Student: Here is the target, a TerB family tellurite resistance protein from Gammaproteobacteria: MLDRIRAFFVAAEADPSDDPAALHLAAAALLIEVAKADHCLDQIEIERLRDALARDWGLSGHDLADLVAAARNVSDSSVSLHEHIDLINRRFSQQRKTDLVRSLWEVACADQQIHHYEEALIRRLADLLYVSHTDFIRTKHQVLDAPRNP

And here is the starting 70-residue minibinder: DEEDEEEEREVRAQYELGLVRLRRAERRFGPDSPEARALAEATVDIRFEELDAHAIFMARRAARRRHHHQ

Co-folded model of the target and the binder:
């Protein structure tokens, strides 16, 4: 992450406002917030988080591992969750915000149950991302109705 | 600043207490109970207050750095 971020700033110095690493971190920060909701970031939740990030961003290998590590430290960072949400609102299309909410449900459903705290958290995040109630419900059912063992 | 750190610690303590109360309600009344749902929603509200308090702390810290730099 750090070396990639530094290399990106060197290569993209002319346009730092379009930093894809910051967008990746913002999305990962929201996923980590939901994953931490049950006080335990277990291996299943980590794997679902990794799968969502890989699918949504095409990341793999060291880049994915670095992003996950950085996102796990996000509560100790100088950037608030509110700033991550603002960046997502400025840079994501409505479809990508909806896809992110679906990924939040995927992480929350790691043990085939969605606790009230996780649902309340995702509802608040979806509201802040301007994802409609219809899409909030649709994405929940897309995850709950998905095959568990393909 | 010590005052900003104290405020952040207080909100964090309120959040942690909310989680404890939620877990107790889930055990006592069931995870699907209205009591657990109400506590879950209240605890999410406190989590966002904690995140807001942290953001305010960081903004004040950055402003003090700019003041000293000038």
């Amino acid at each position: 992450m750090l070396d990639r971020i530094r290399a990106f700033f060197v290569a993209a110095e002319a346009d730092p406002s379009d930093d894809p690493a910051a967008l990746h971190l913002a999305a990962a920060a929201l996923l980590i917030e939901v994953a931490k909701a049950d006080h335990c970031l277990d291996q299943i939740e980590i794997e679902r988080l990794r799968d969502a990030l890989a699918r949504d961003w095409g990341l793999s290998g060291h880049d994915l591992a670095d992003l996950v590590a950085a996102a796990r430290n996000v509560s100790d960072s100088s950037v608030s969750l509110h700033e991550h949400i603002d960046l997502i609102n400025r840079r994501f299309s409505q479809q990508r915000k909806t896809d992110l909410v679906r990924s939040l449900w995927e992480v929350a459903c790691a043990d085939q149950q969605i606790h009230h705290y996780e649902e309340a958290l995702i509802r608040r995040l979806a509201d802040l991302l301007y994802v409609s109630h219809t899409d909030f419900i649709r994405t929940k059912h897309q995850v709950l109705d998905a095959p568990r063992n393909p | 600043d010590e005052e900003d750190e104290e405020e952040e610690r207080e909100v964090r303590a309120q959040y942690e207490l909310g989680l404890v109360r939620l877990r107790r309600a889930e055990r006592r009344f069931g995870p699907d109970s209205p009591e657990a749902r109400a506590l879950a929603e209240a605890t999410v509200d406190i989590r966002f207050e904690e995140l807001d308090a942290h953001a305010i702390f960081m903004a004040r810290r950055a402003a003090r750095r700019r003041h000293h730099h000038q």

Where do they meet?

Tutor: The target offers a helical stretch with H116, Y117, A120, L121, R123 and R124, along with E33, the K36 to H39 loop, and the region from S75 to H82. The binder faces it with two helices and their connecting loop. All structures and binding changes here are computed from a model's assessment of each interface, not measured. Every swap is in the binder, and each mutant is made from and compared with the best design so far, the parent.

Student: Binder L51 grazes target S80 and L81, while M58 has no steady partner. What does L51I/M58A do to binding?

Tutor: Nothing notable; predicted binding holds steady, so the parent stays. I51 packs against target L81 and H82, and A58 makes no steady contact. Isoleucine seems an adequate hydrophobic substitute.

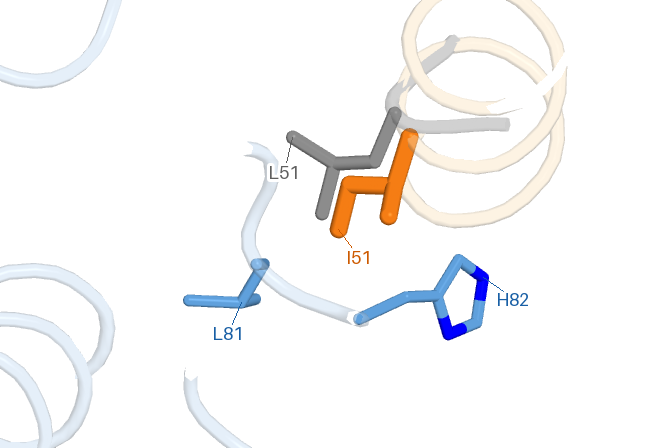
L51I beside target L81 and H82, with the old side chain gray, the new one orange and target residues blue. Dashes in these pictures mark polar contacts in a single prediction; some don't hold up in repeat predictions, and the text doesn't count them.

Student: R37 rests on target H116, and T43 on Y117. Does R37K/T43V retain less affinity than the parent?

Tutor: No, it is predicted to retain about the same, and the parent stays. Both contacts persist, suggesting that neither arginine's guanidinium nor threonine's hydroxyl is essential.

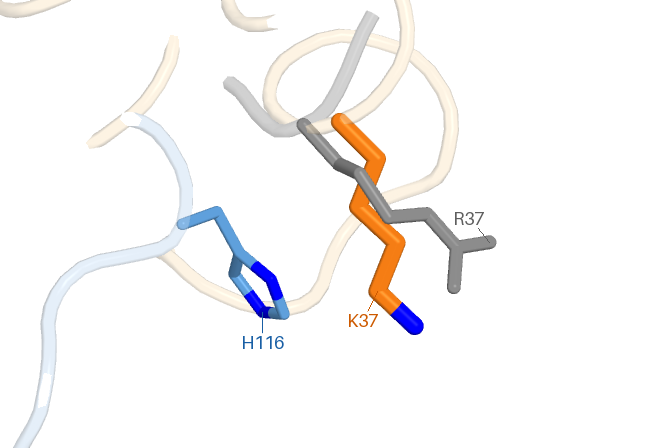
R37K beside target H116.

Student: A40 touches target H116 and Y117, F48 lies against L121, R124, L125 and L128, and A55 brushes S80. Does A40W/F48H/A55L undermine what the parent does well?

Tutor: Yes, predicted binding falls sharply, and the model cannot place the binder reliably. Enlarging the alanines may crowd the interface, or histidine may be too polar for those leucines.

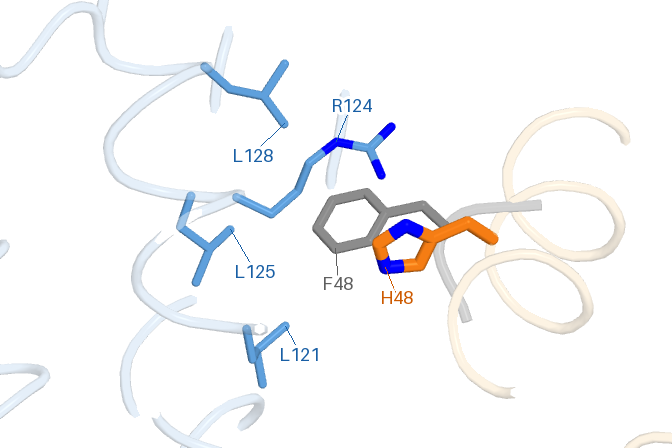
F48H overlaid on the parent's pose, near target L121, R124, L125 and L128.

Student: L19 packs against target H39, R23 skims it, and V44 sits among Y117, A120 and L121. Should L19F/R23Y/V44S be avoided?

Tutor: Yes, modelled binding drops steeply, leaving the pose uncertain. Small, polar serine probably fills valine's hydrophobic niche poorly, though the new aromatics could also contribute.

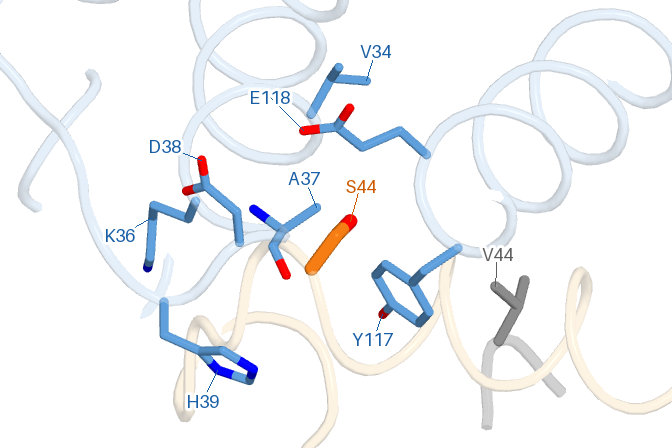
V44S overlaid on the parent's pose, with target K36 to H39 and Y117 among the residues drawn.

Student: From that same V44 niche, and with A55 brushing target S80, what does V44I/A55N do?

Tutor: It weakens predicted binding, and no dependable pose emerges. Isoleucine adds just one carbon, so the niche may be tight, but N55 could equally be responsible.

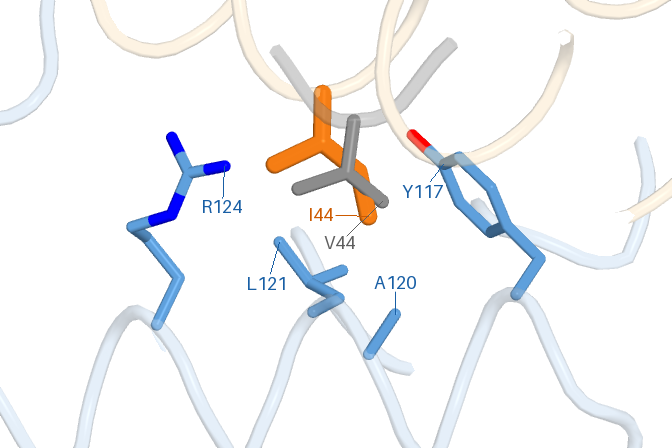
V44I near target Y117, A120, L121 and R124.

Student: A40 meets target H116 and Y117, while E41 only grazes A120 and R123. Does A40D/E41Q retain less affinity?

Tutor: Yes, less is predicted, with an uncertain pose. Aspartate may be hard to accommodate against those rings, and glutamine gives up a negative charge near R123.

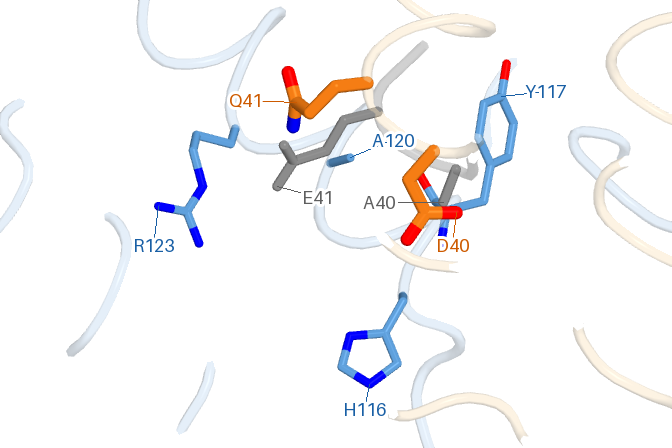
A40D/E41Q near target H116, Y117, A120 and R123.

Student: A40, T43 and V44 all touch target Y117. Does A40M/T43V/V44F undermine the parent?

Tutor: Yes, severely in the prediction, which finds no trustworthy placement. T43V was tolerated alongside R37K, so the added bulk at 40 or 44 is the likelier cause.

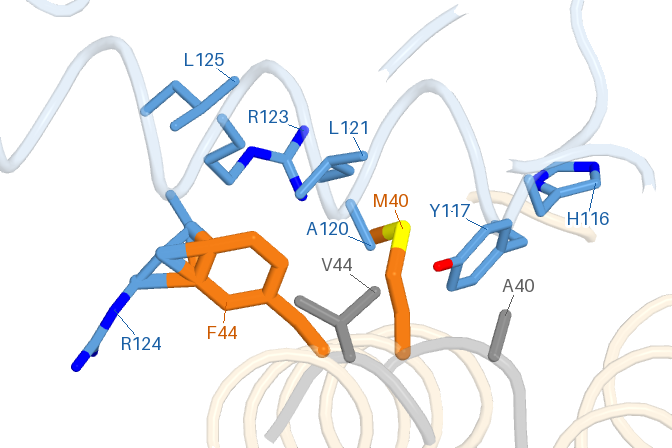
V44F/A40M near target H116, Y117, A120, L121 and R124.

Student: In the loop, P31 makes a backbone hydrogen bond with target H116, and T43 leans on Y117. Should P31S/T43Y be avoided?

Tutor: Yes, computed binding drops and the pose becomes doubtful. Losing proline might loosen the loop, or tyrosine might be too large at 43.

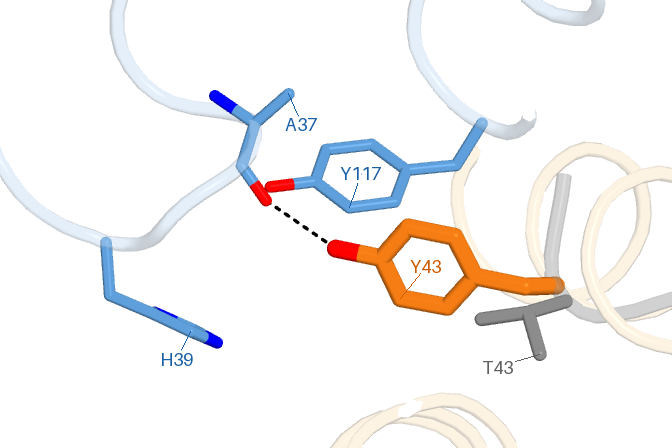
T43Y near target A37, H39 and Y117.

Student: L19 rests on target H39, and V44 on Y117, A120 and L121. What does L19H/V44M do?

Tutor: It weakens predicted binding, again without a reliable pose. Methionine is hydrophobic but long and flexible, so shape may matter at 44, although the more polar H19 confounds that reading.

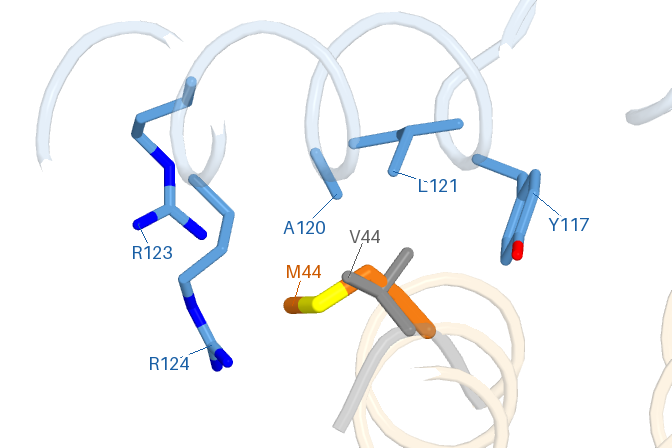
V44M near target Y117, A120, L121, R123 and R124.

Student: R37 touches target H116, R47 forms a salt bridge with E33 despite the positive K36 nearby, and L51 grazes S80 and L81. Does R37M/R47I/L51K retain less affinity?

Tutor: Yes, it is expected to retain less. M37 still meets H116, but I47 only skims Y117. K51 takes over the E33 bridge, hydrogen-bonds to the S75 backbone and packs against L81, while binder V44 gains R124. These contacts apparently fail to compensate, perhaps because the bridge works better from 47.

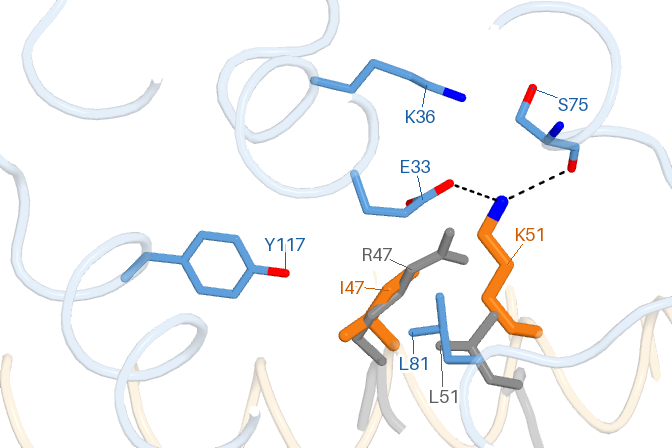
L51K/R47I near target E33, K36, S75, L81 and Y117.

Student: Y15 packs against target Y117 and hydrogen-bonds to it, while E41 grazes A120 and R123. Does Y15F/E41D undermine the parent?

Tutor: No, it improves predicted binding and becomes the new parent. F15 loses the hydrogen bond but packs against both H39 and Y117, and D41 forms a salt bridge with R123. Binder V44 also gains target R124, and M58 gains S77. The shorter acid may position its charge better, though either swap could drive the gain.

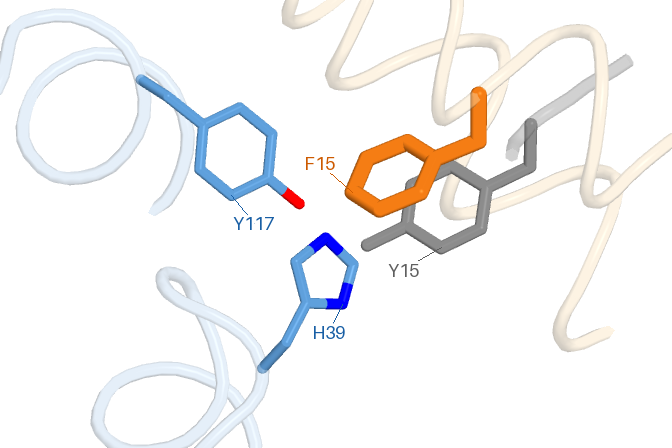
Y15F beside target H39 and Y117.

Student: E26 lies against target H116, and D41 now pairs with R123. Should E26Q/D41E be avoided?

Tutor: Yes, predicted binding drops heavily, with no secure pose. Restoring glutamate points to the value of aspartate's shorter reach, but neutralizing E26 may hurt too.

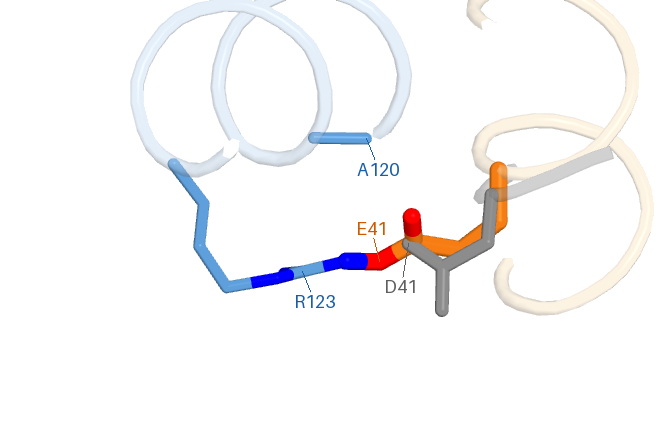
D41E near target A120 and R123.

Student: D41 and D45 pair with target R123 and R124 respectively, and M58 lies along D76, S77 and S78. What does D41Y/D45Y/M58N do?

Tutor: It greatly weakens modelled binding and leaves the placement unresolved. Tyrosines cannot form those salt bridges, which is the likely trouble, though N58 may add to it.

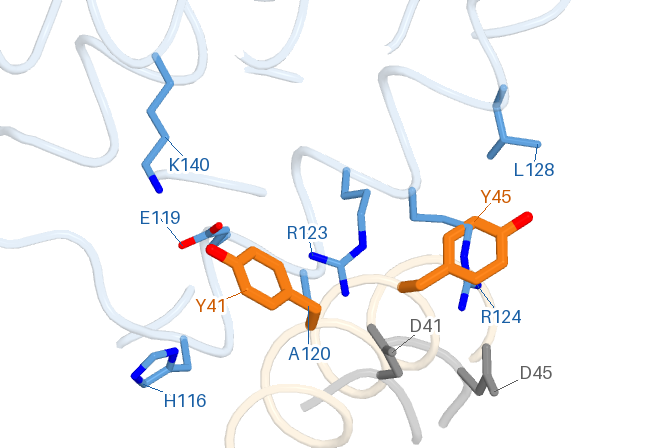
D41Y/D45Y overlaid on the parent's pose, with target R123 and R124 among the residues drawn.

Student: D45 bridges to target R124, D52 brushes S80 and H82, and R66 has no steady partner. Does D45E/D52L/R66Y retain less affinity?

Tutor: Yes, far less by prediction. Yet E45 keeps the bridge and packs against R124, L52 still brushes S80, and Y66 stays clear. The contacts don't explain so large a loss.

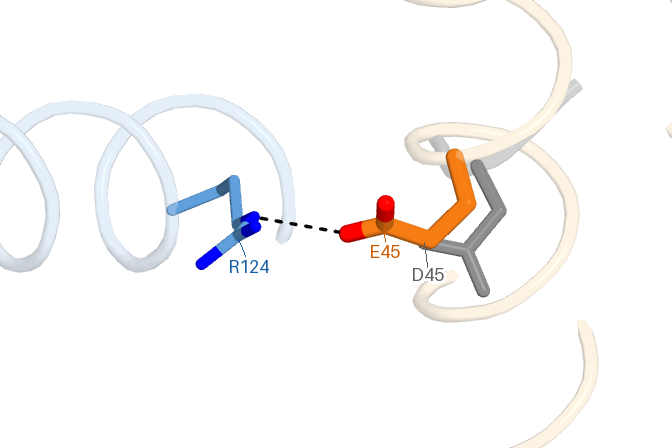
D45E beside target R124.

Student: F15 packs against target H39 and Y117, and loop residue D32 skims H116. Does F15W/D32A undermine the parent?

Tutor: Yes, predicted binding weakens. W15 hydrogen-bonds to Y117 but loses the packing, and A32 loses touch. Binder R23, A40 and F48 gain target H39, Y117 and L125 respectively, while M58 leaves D76 and S77. Along with Y15F, this suggests that ring fit matters more at 15 than a hydrogen bond, though neither swap was made alone.

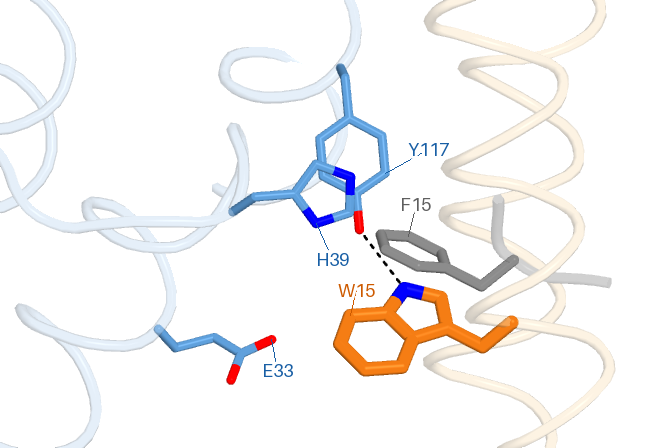
F15W near target E33, H39 and Y117.

Student: R47 pairs with target E33 close to K36, and D52 brushes S80 and H82. Should R47M/D52E be avoided?

Tutor: Yes, computed binding falls a long way, and the pose is unreliable. Methionine removes the repulsion from K36 but also the attraction to E33, probably a poor trade. E52 may share the blame.

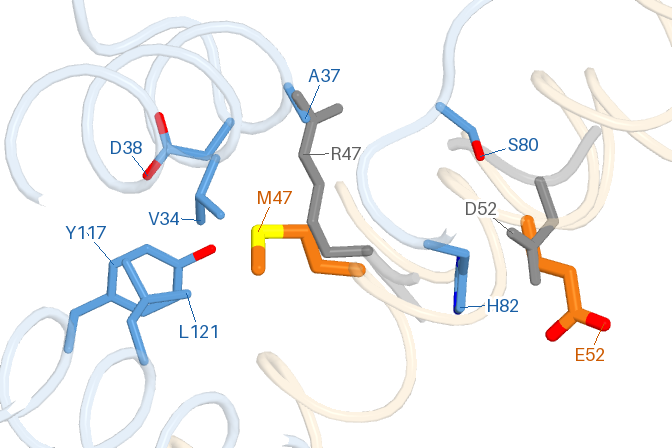
R47M/D52E with target S80, H82, Y117 and L121 among the residues drawn.

Student: L22 and T43 both touch target Y117, and D32 skims H116. What does L22M/D32T/T43N do?

Tutor: It weakens predicted binding. All the new residues keep those partners, but binder L19 loses its contact with Y117. Packing around that ring may be less snug, though the cause is unclear.

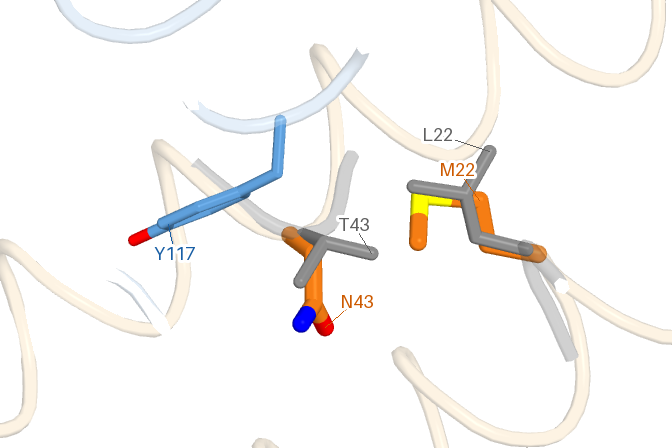
T43N/L22M beside target Y117.

Student: A13 has no steady partner, and L22 rests on target Y117. Does A13R/L22I retain less affinity?

Tutor: No, it is predicted to hold more, and becomes the parent. I22 still packs against Y117 and R13 makes no steady contact, while binder H54 loses a hydrogen bond to the target's S75 backbone and M58 leaves D76. Isoleucine may fit the ring better, but the contacts don't account for the gain.

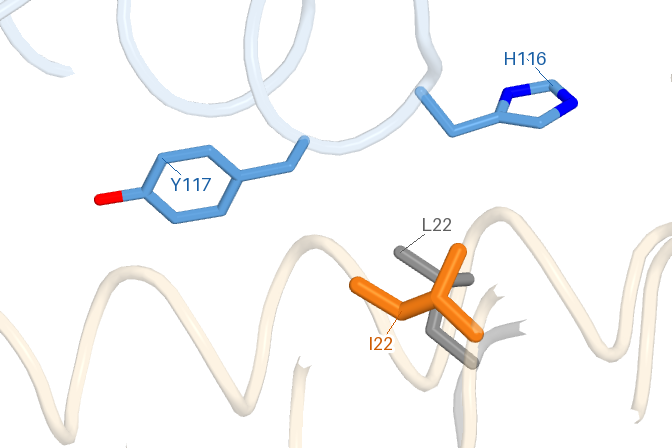
L22I near target H116 and Y117.

Student: F48 now lies against target L81, H82, R124 and L128, while V11 and F57 have no steady partners. Does V11L/F48L/F57Y undermine the parent?

Tutor: No, it builds on the parent's predicted binding and replaces it. L48 packs only against R124, and L11 and Y57 stay clear. Binder L51 gains target E33, H54 recovers its bond to S75, and M58 returns to D76. A smaller hydrophobic residue at 48 may let the helix settle closer, though the other swaps could act indirectly.

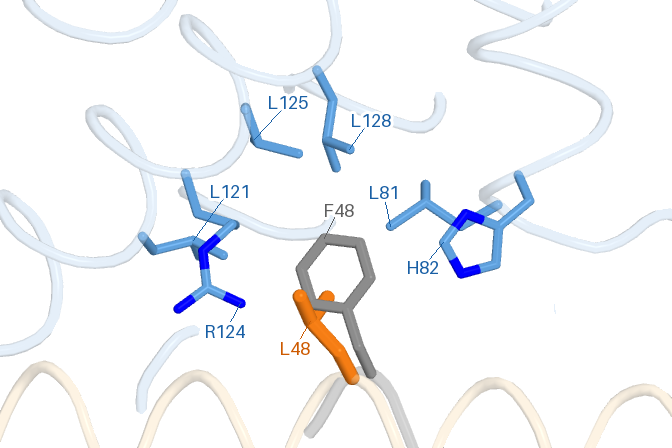
F48L near target L81, H82, L121, R124, L125 and L128.

Student: Which design comes out best overall?

Tutor: That last mutant, carrying V11L/A13R/Y15F/L22I/E41D/F48L/F57Y relative to the start. Its modelled interface is confident, and it is predicted to bind far better than the starting design.

Its sequence is: DEEDEEEERELRRQFELGLVRIRRAERRFGPDSPEARALADATVDIRLEELDAHAIYMARRAARRRHHHQ

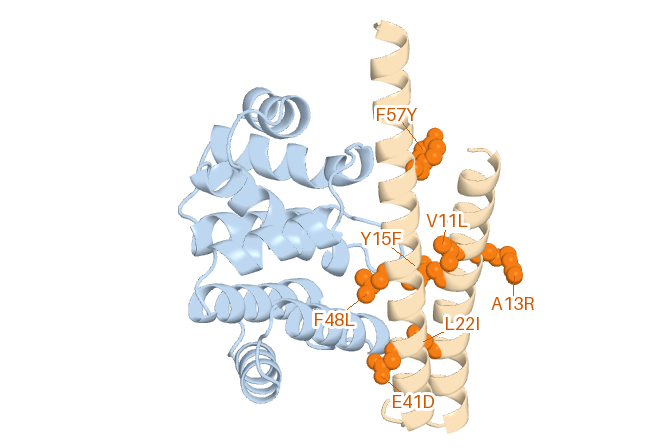
The final complex, with the target pale blue, the binder pale orange and side chains that differ from the start as orange spheres.

Student: So what does this target want from a binder?

Tutor: The predictions favor close hydrophobic packing around target Y117, flanked by matched charges. On the binder, that means phenylalanine at 15, leucine at 19, a compact threonine or valine at 43, and valine at 44, which also reaches A120, L121 and R124. Isoleucine at 22 accompanied a gain, though its contact fades in the final model. Binder E26, P31 and a small A40 meet target H116.

For charge, they favor aspartates at 41 and 45 facing target R123 and R124, and arginine at 47 facing E33. Farther along the helix, L48 and L51 pack against target R124 and E33, D52 and H54 hydrogen-bond to H82 and the S75 backbone, and A55 and M58 cover S80, D76 and S78.

They disfavor bulk or charge at 40, replacing V44, enlarging 43, tryptophan at 15, lengthening or removing the interface aspartates, and giving up R47. Every mutant combined several swaps, so each of these preferences is an inference.